# Shaping a minibinder against a GyrI-like protein

The target is a bacterial protein containing a GyrI-like small molecule binding domain, and the sequence shown may cover just that domain. The site combines an exposed strand edge, hydrophobic patches on helices, and loops rich in glycine and proline.

Target sequence: MADQKVLQVEARGEPGVVGGQAFGLLFKTYFQLKGVPKGPKQPAPRARWPQSLDTPKDQWVGRYAMPVPDSVDSLPSQEARGSGLPAEITTWRYGEVAEILHVGPYDREEPTVQRLTQFIKDGGYRILGEHEEEYIKGPGMFSKGNPQEYLTIIRYRVSKTQ

Starting binder, 69 residues: MEFNLKEYMKKEYGMTDEEIEEWIRNKVRERFLDEDDEEAYREIIENGDALAIRGPDGSKLAVELVPRR

Predicted complex (target, then binder):
Amino acid sequence: MADQKVLQVEARGEPGVVGGQAFGLLFKTYFQLKGVPKGPKQPAPRARWPQSLDTPKDQWVGRYAMPVPDSVDSLPSQEARGSGLPAEITTWRYGEVAEILHVGPYDREEPTVQRLTQFIKDGGYRILGEHEEEYIKGPGMFSKGNPQEYLTIIRYRVSKTQ
Amino acid sequence: MEFNLKEYMKKEYGMTDEEIEEWIRNKVRERFLDEDDEEAYREIIENGDALAIRGPDGSKLAVELVPRR
Repeated sequence: MADQKVLQVEARGEPGVVGGQAFGLLFKTYFQLKGVPKGPKQPAPRARWPQSLDTPKDQWVGRYAMPVPDSVDSLPSQEARGSGLPAEITTWRYGEVAEILHVGPYDREEPTVQRLTQFIKDGGYRILGEHEEEYIKGPGMFSKGNPQEYLTIIRYRVSKTQ
Repeated sequence: MEFNLKEYMKKEYGMTDEEIEEWIRNKVRERFLDEDDEEAYREIIENGDALAIRGPDGSKLAVELVPRR
């Protein structure tokens, strides 16, 4: 995957607790930007957690992001955004990635991650980076629905082992 | 207040429920399918066994579509 310029919001805390506020600010800010794809062409939101997955979740710092075109250089004023959460325009590095579609509730991701990890190992790759998710269908984005129907892409940056 | 992306897409861009579902399908298809195959899409959604490795340019270096047991 190519490196991707993003609008990013940081929020400390368990994703299930703080994610709604983080995504709310993310979307409010994104839709104020000029020259971004909207409606049918808009991208799905992403998130990254640079902490080890065995870190207590209340200590996680999540980076919640929307892809933006390279032409986007600045944010709206903090007053127009309406939140004190840290926000910035930055670039997420990618390169080689491995990804799996998780179907169902967020609290059942562990078996899906294990399948992805085995697939990475069997392909002769190793994990390079933080846990990343891309949200195709979920509660904070598409209203309260059936959790069994949630769609989340789980992604890691990888490299070929020699 | 919680921001609702679906209601925003409907209100601000006039997207129907069908157009939103197509947006969802297209996000899955562009990652894991080479063509518009409704049966393959259903298999992925029902079983969740779609995996890919992508190169730096986004090309699919490996793809696995395997039903769960």

All structures here, and all verdicts on whether a mutation helps or harms binding, come from computation rather than measurement. Each variant is made from the parent sequence, the best design so far, and its mutations are kept only if it improves on that parent. Residues belong to the binder unless marked as the target's.

## The N-terminal segment and central helix

What follows from phenylalanine in place of Leu5 and glutamate in place of Tyr8?

Result: By the model, binding is about as likely as before. Phe5 keeps leucine's contact with target Phe27 and adds target Pro45, while Glu8 only grazes target Phe31, where tyrosine rested. A gain and a loss may cancel.

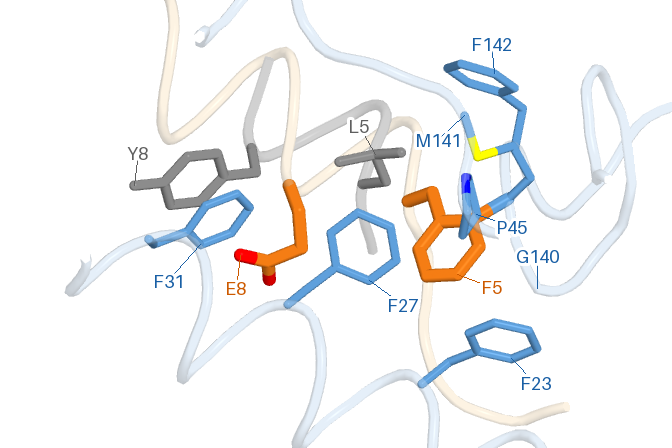
Phenylalanine in place of Leu5 and glutamate in place of Tyr8, with old side chains gray, new ones orange, and target residues including Phe27, Phe31 and Pro45 blue. Only one of the repeated predictions is pictured each time, with dashes for its possible hydrogen bonds; the text follows the consensus of the predictions, so the two can differ.

How does the binder fare with methionine in place of Lys6 and threonine in place of Met15?

Result: Its modelled chance of binding is essentially unchanged. Position 6 gains contacts with target Met141 and Phe142, but position 15 lets go of target Gly39 and Pro40, apparently trading one loop for another.

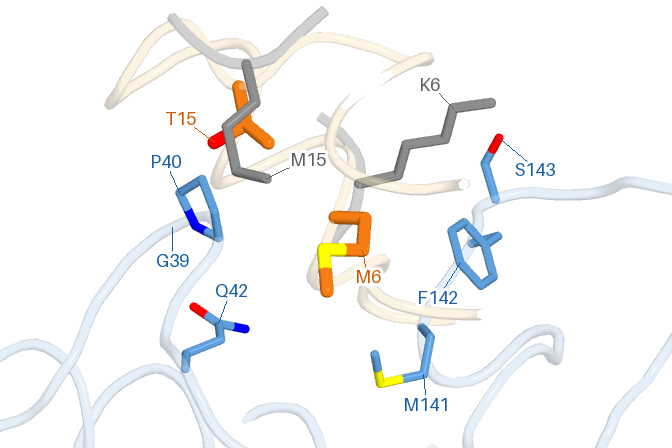
Methionine in place of Lys6 and threonine in place of Met15, with target Gly39, Pro40, Met141 and Phe142.

What about leucine in place of both Arg31 and Phe32, with aspartate in place of Ala50?

Result: This variant is far less likely to bind, by the model, which cannot place it reliably. In the parent sequence, Arg31 forms a salt bridge with target Glu134, Phe32 lies against target Ile100, Leu101 and Ile153, and Ala50 pairs its backbone with target Leu101. Any of the mutations could upset this cluster.

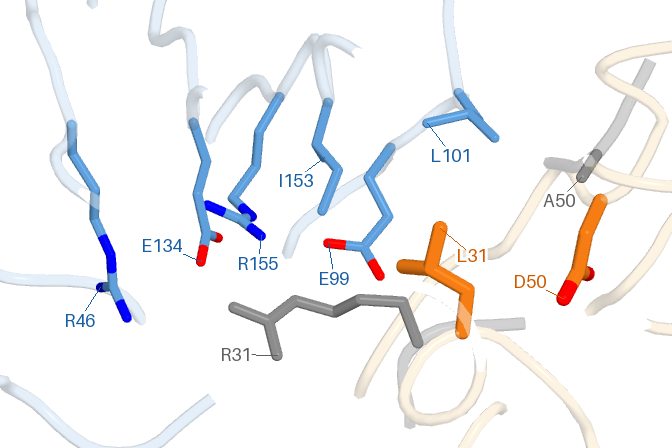
Leucine in place of Arg31 and aspartate in place of Ala50, with target Leu101, Glu134 and Ile153.

What comes of phenylalanine in place of Leu5 with leucine in place of Gly48?

Result: The model finds binding more likely, and both mutations enter the parent sequence. Phe5 touches target Met141 as well as Phe27, and Met9 now meets target Gly39. Position 48 makes no lasting contact either way, though leucine may suit its strand better than flexible glycine does. Neither mutation can take sole credit.

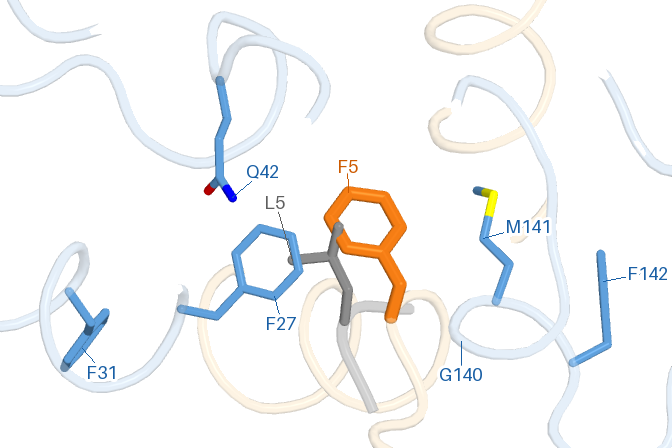
Phenylalanine in place of Leu5, with target Phe27 and Met141.

## The paired strand and its flanks

How does a variant do with arginine in place of Glu21, isoleucine in place of Ala50 and leucine in place of Arg54?

Result: It is predicted to be less likely to bind. Backbone pairing survives at positions 50 and 54, but the latter loses its salt bridge to target Glu99. Arg21 gives up a faint contact with target Lys137, perhaps through charge repulsion.

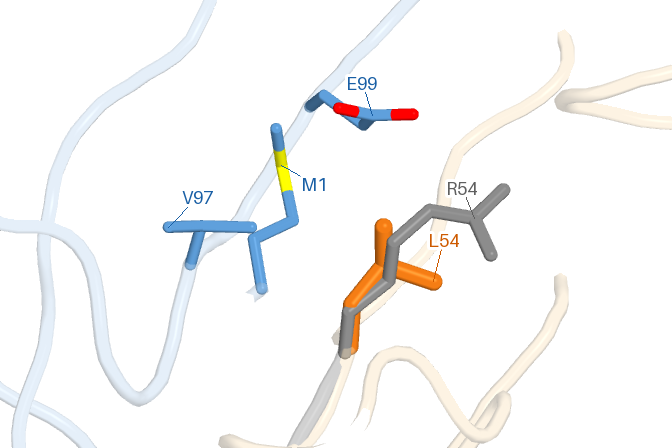
Leucine in place of Arg54, with target Met1, Val97 and Glu99.

What happens with glutamine in place of Ile44 and serine in place of Ala52?

Result: Binding becomes less likely in the model. Ser52 keeps the backbone bond to target Glu99, and position 44 remains marginal. Nearby, Asp49 and Arg54 lose packing against target Ile100 and Val97 respectively, so the added polarity may unsettle the strand.

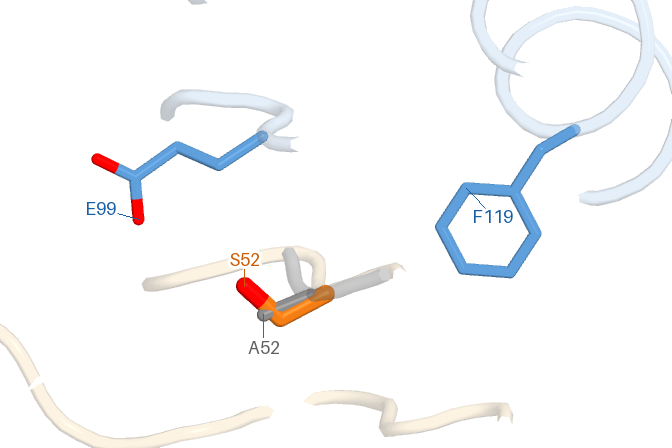
Serine in place of Ala52, with target Glu99 and Phe119.

What is the effect of methionine in place of Phe3, asparagine in place of Phe32 and leucine in place of Asp49?

Result: The model makes this variant far less likely to bind. The binder shifts, position 3 leaves target Gly24 and Phe27, and Leu49 cannot keep the salt bridge to target Arg115. Small, polar Asn32 abandons the patch around target Leu101 and Ile153, plausibly removing a hydrophobic anchor.

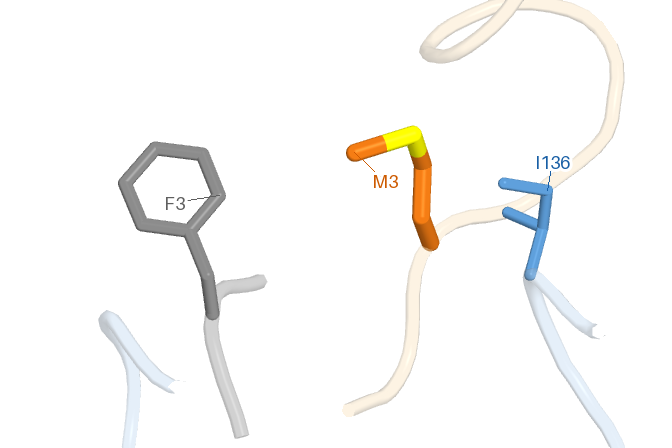
Methionine in place of Phe3 near target Ile136, with the old binder laid onto the new pose.

How do tryptophan in place of Tyr8 and alanine in place of Arg68 affect the design?

Result: They leave it less likely to bind, by the model. Trp8 retains target Phe31 and reaches target Phe27 and Lys28, but Ala68 loses target Val103, and a salt bridge from Arg31 to target Glu99 disappears. The losses may outweigh the larger ring's reach.

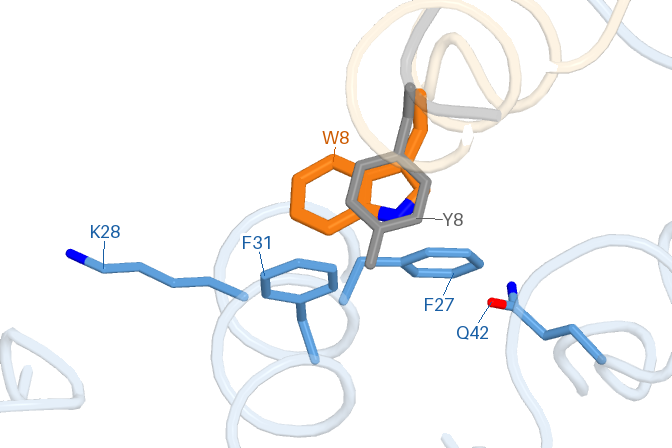
Tryptophan in place of Tyr8, with target Phe27, Lys28 and Phe31.

What follows from phenylalanine in place of Met9 and alanine in place of Arg54?

Result: Predicted to be more likely to bind, this variant becomes the parent sequence. Position 9 moves from target Gly39 to Gln42. Ala54 keeps the backbone bond to target Val97 without the salt bridge to target Glu99, so that bridge appears dispensable. New contacts from Val66 and Pro67 to target Arg115 may contribute.

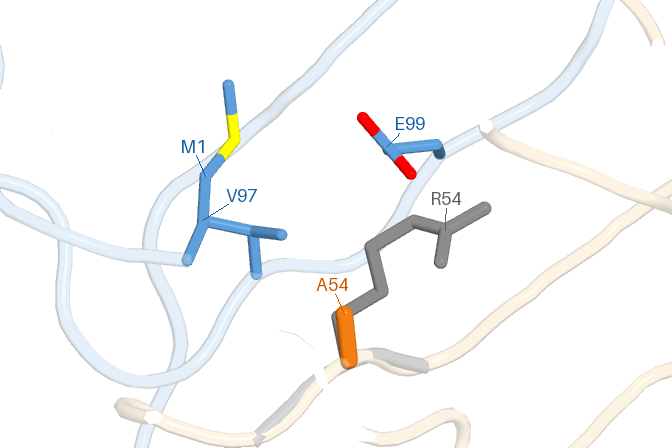
Alanine in place of Arg54, with target Met1, Val97 and Glu99.

## Facing the target's loops

What happens with leucine in place of Met1, glutamine in place of Phe5 and asparagine in place of Phe9?

Result: The computed likelihood of binding holds steady. Position 1 stays peripheral and Asn9 only skims the target. Gln5 exchanges contacts around target Tyr135 and Pro139 for a hydrogen bond to the backbone of target Pro43, which may compensate for lost aromatic packing.

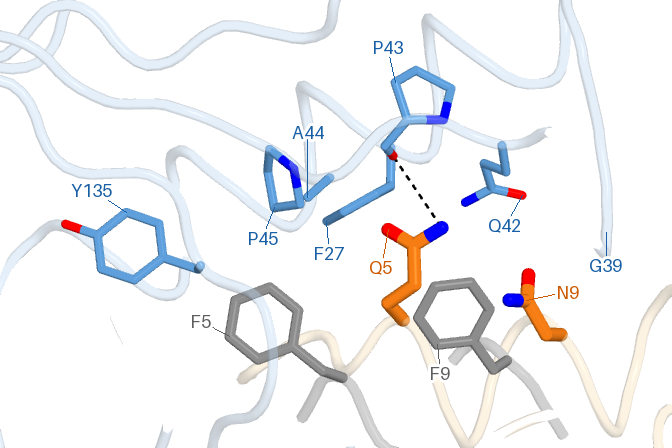
Glutamine in place of Phe5 and asparagine in place of Phe9, with target Gln42, Pro43 and Tyr135.

What about tyrosine in place of Phe9, phenylalanine in place of Glu12 and asparagine in place of Asp49?

Result: The model sees little difference. Both new rings reach target Met141, possibly offsetting the salt bridge to target Arg115 that neutral Asn49 gives up.

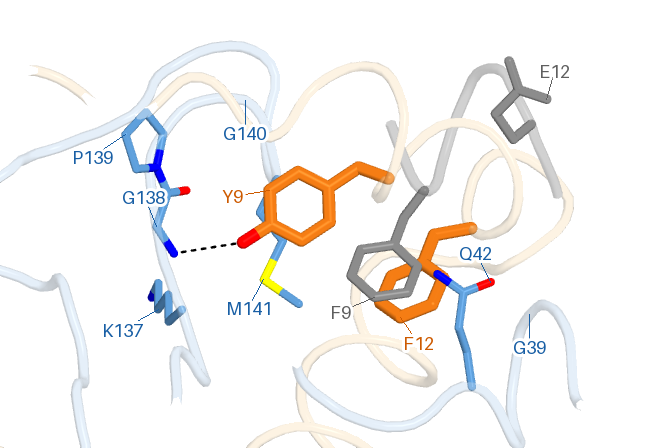
Tyrosine in place of Phe9 and phenylalanine in place of Glu12, with target Gly140 and Met141.

## Along the strand edge

How does the binder respond to valine in place of Ala54, phenylalanine in place of Gly58 and asparagine in place of Leu61?

Result: It is far less likely to bind, according to the model. Position 54 loses its backbone bond to target Val97, and the faint contacts of positions 58 and 61 vanish. Valine usually suits strands, so the cause might instead be a turn distorted by losing its glycine.

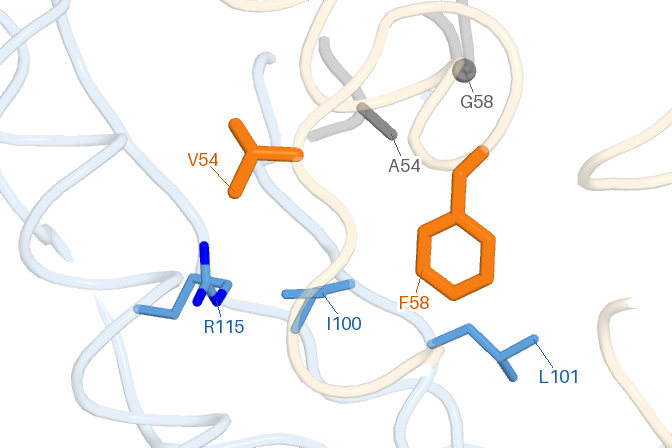
Valine in place of Ala54 and phenylalanine in place of Gly58, with target Ile100, Leu101 and Arg115 and the old binder laid onto the new pose.

What comes of phenylalanine in place of Arg31 and tryptophan in place of Leu51?

Result: Binding is predicted to be far less likely, and no dependable arrangement emerges. In the parent sequence, Arg31 pairs with target Glu99, while Leu51 nestles among target Ile100, Arg115, Leu116 and Phe119. Lost charge, crowding by tryptophan, or both could be responsible.

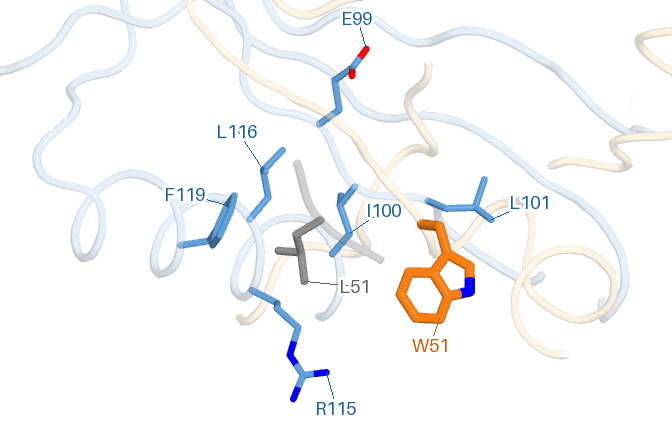
Tryptophan in place of Leu51, laid onto the earlier design's pose, with target Ile100, Leu116 and Phe119.

## The helices and their neighbours

What is the effect of phenylalanine in place of Tyr13 and leucine in place of Ile45?

Result: Variant and parent are about equally likely to bind in the model. Phe13 still meets target Lys38 and Gly39, though no longer target Phe31, and Leu45 retains target Leu151, as suits such conservative mutations.

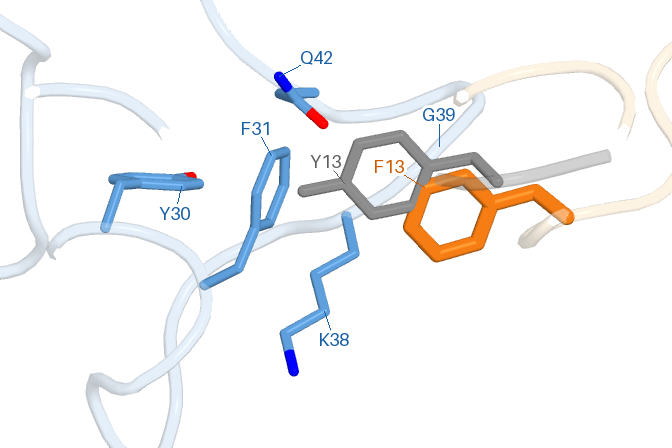
Phenylalanine in place of Tyr13, with target Phe31, Lys38 and Gly39.

How does a variant fare with leucine in place of Ile20, tyrosine in place of Arg29 and methionine in place of Ala54?

Result: By the model it is more likely to bind, and all three mutations join the parent sequence. Leu20 reaches target Met141 and Phe142, where isoleucine had no lasting contact, and Met54 adds side-chain packing to the backbone bond with target Val97. Position 29 stays off the interface, while Phe3 moves toward target Pro15 and Tyr64. Broader hydrophobic coverage is a plausible explanation.

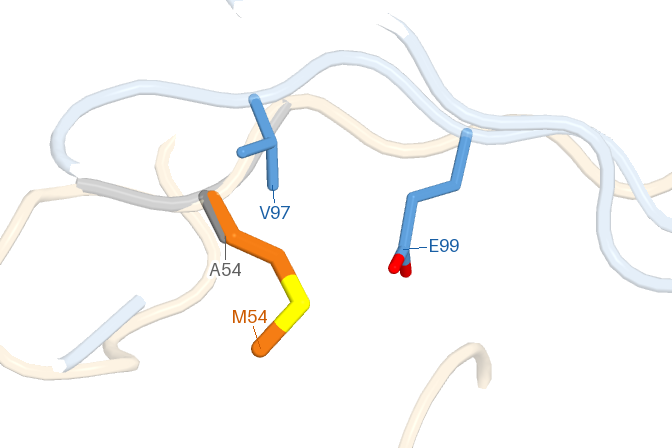
Methionine in place of Ala54, with target Val97 and Glu99.

What happens with proline in place of Asn4, glutamine in place of Glu12 and leucine in place of Ala50?

Result: The model judges binding far less likely. Gln12 and Leu50 preserve the earlier contacts. Pro4 settles against target Phe23 and Phe27, but Phe3 loses target Pro15 and Tyr64, and Phe5 loses target Phe23. Rigid proline may misdirect its neighbours, although bulk at position 50 could also matter.

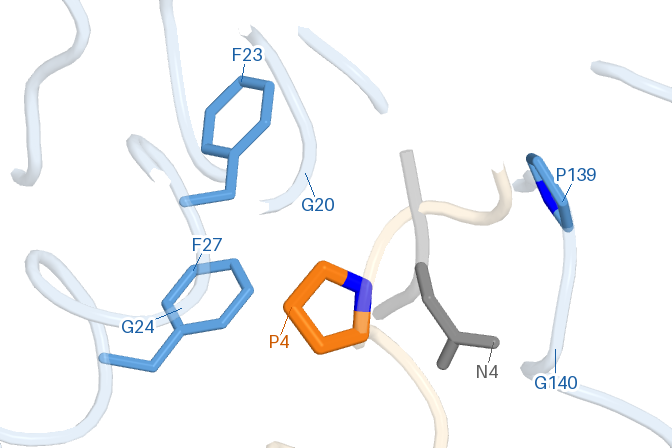
Proline in place of Asn4, with target Phe23 and Phe27.

## The whole interface

The best design carries Phe5, Phe9, Leu20, Tyr29, Leu48 and Met54. It is far more likely to bind than the starting binder, by the model, and its interface is predicted with confidence.

Final sequence: MEFNFKEYFKKEYGMTDEELEEWIRNKVYERFLDEDDEEAYREIIENLDALAIMGPDGSKLAVELVPRR

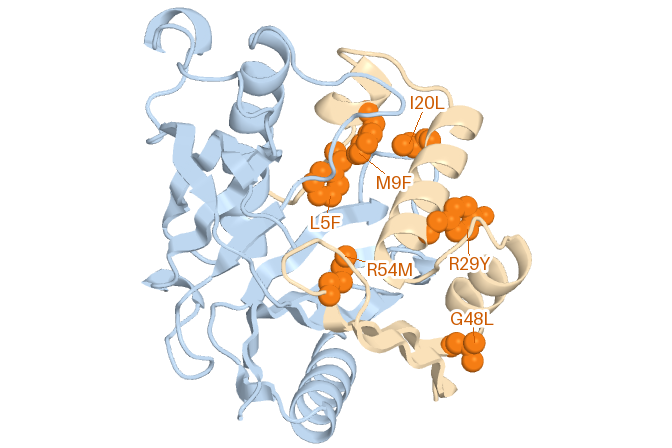
The final complex, with the target pale blue, the binder pale orange, and side chains that differ from the start as orange spheres.

The predictions favor a strand whose backbone at positions 50, 52 and 54 pairs with target Leu101, Glu99 and Val97. Alanine suits the first two, and position 54 needs no charge, accepting alanine or methionine. Hydrophobic Leu51 and Ile53 cover the area around target Phe119, aromatic Phe32 covers target Leu101 and Ile153, and positive Arg31 meets target Glu99 and Glu134.

Elsewhere, they favor aromatic side chains at positions 3, 5 and 8 around target Phe23 and Phe27, and hydrophobic ones at 9, 20, 23 and 24 around target Met141. Positions 5, 8 and 9 also tolerate polar residues in some combinations.

The predictions argue against replacing Arg31 or Phe32, enlarging Ala50 or Leu51, adding polarity at 44 and 52, and stiffening the loops at 4 and 58. Each caution comes from combined mutations, so the share of any single position remains uncertain.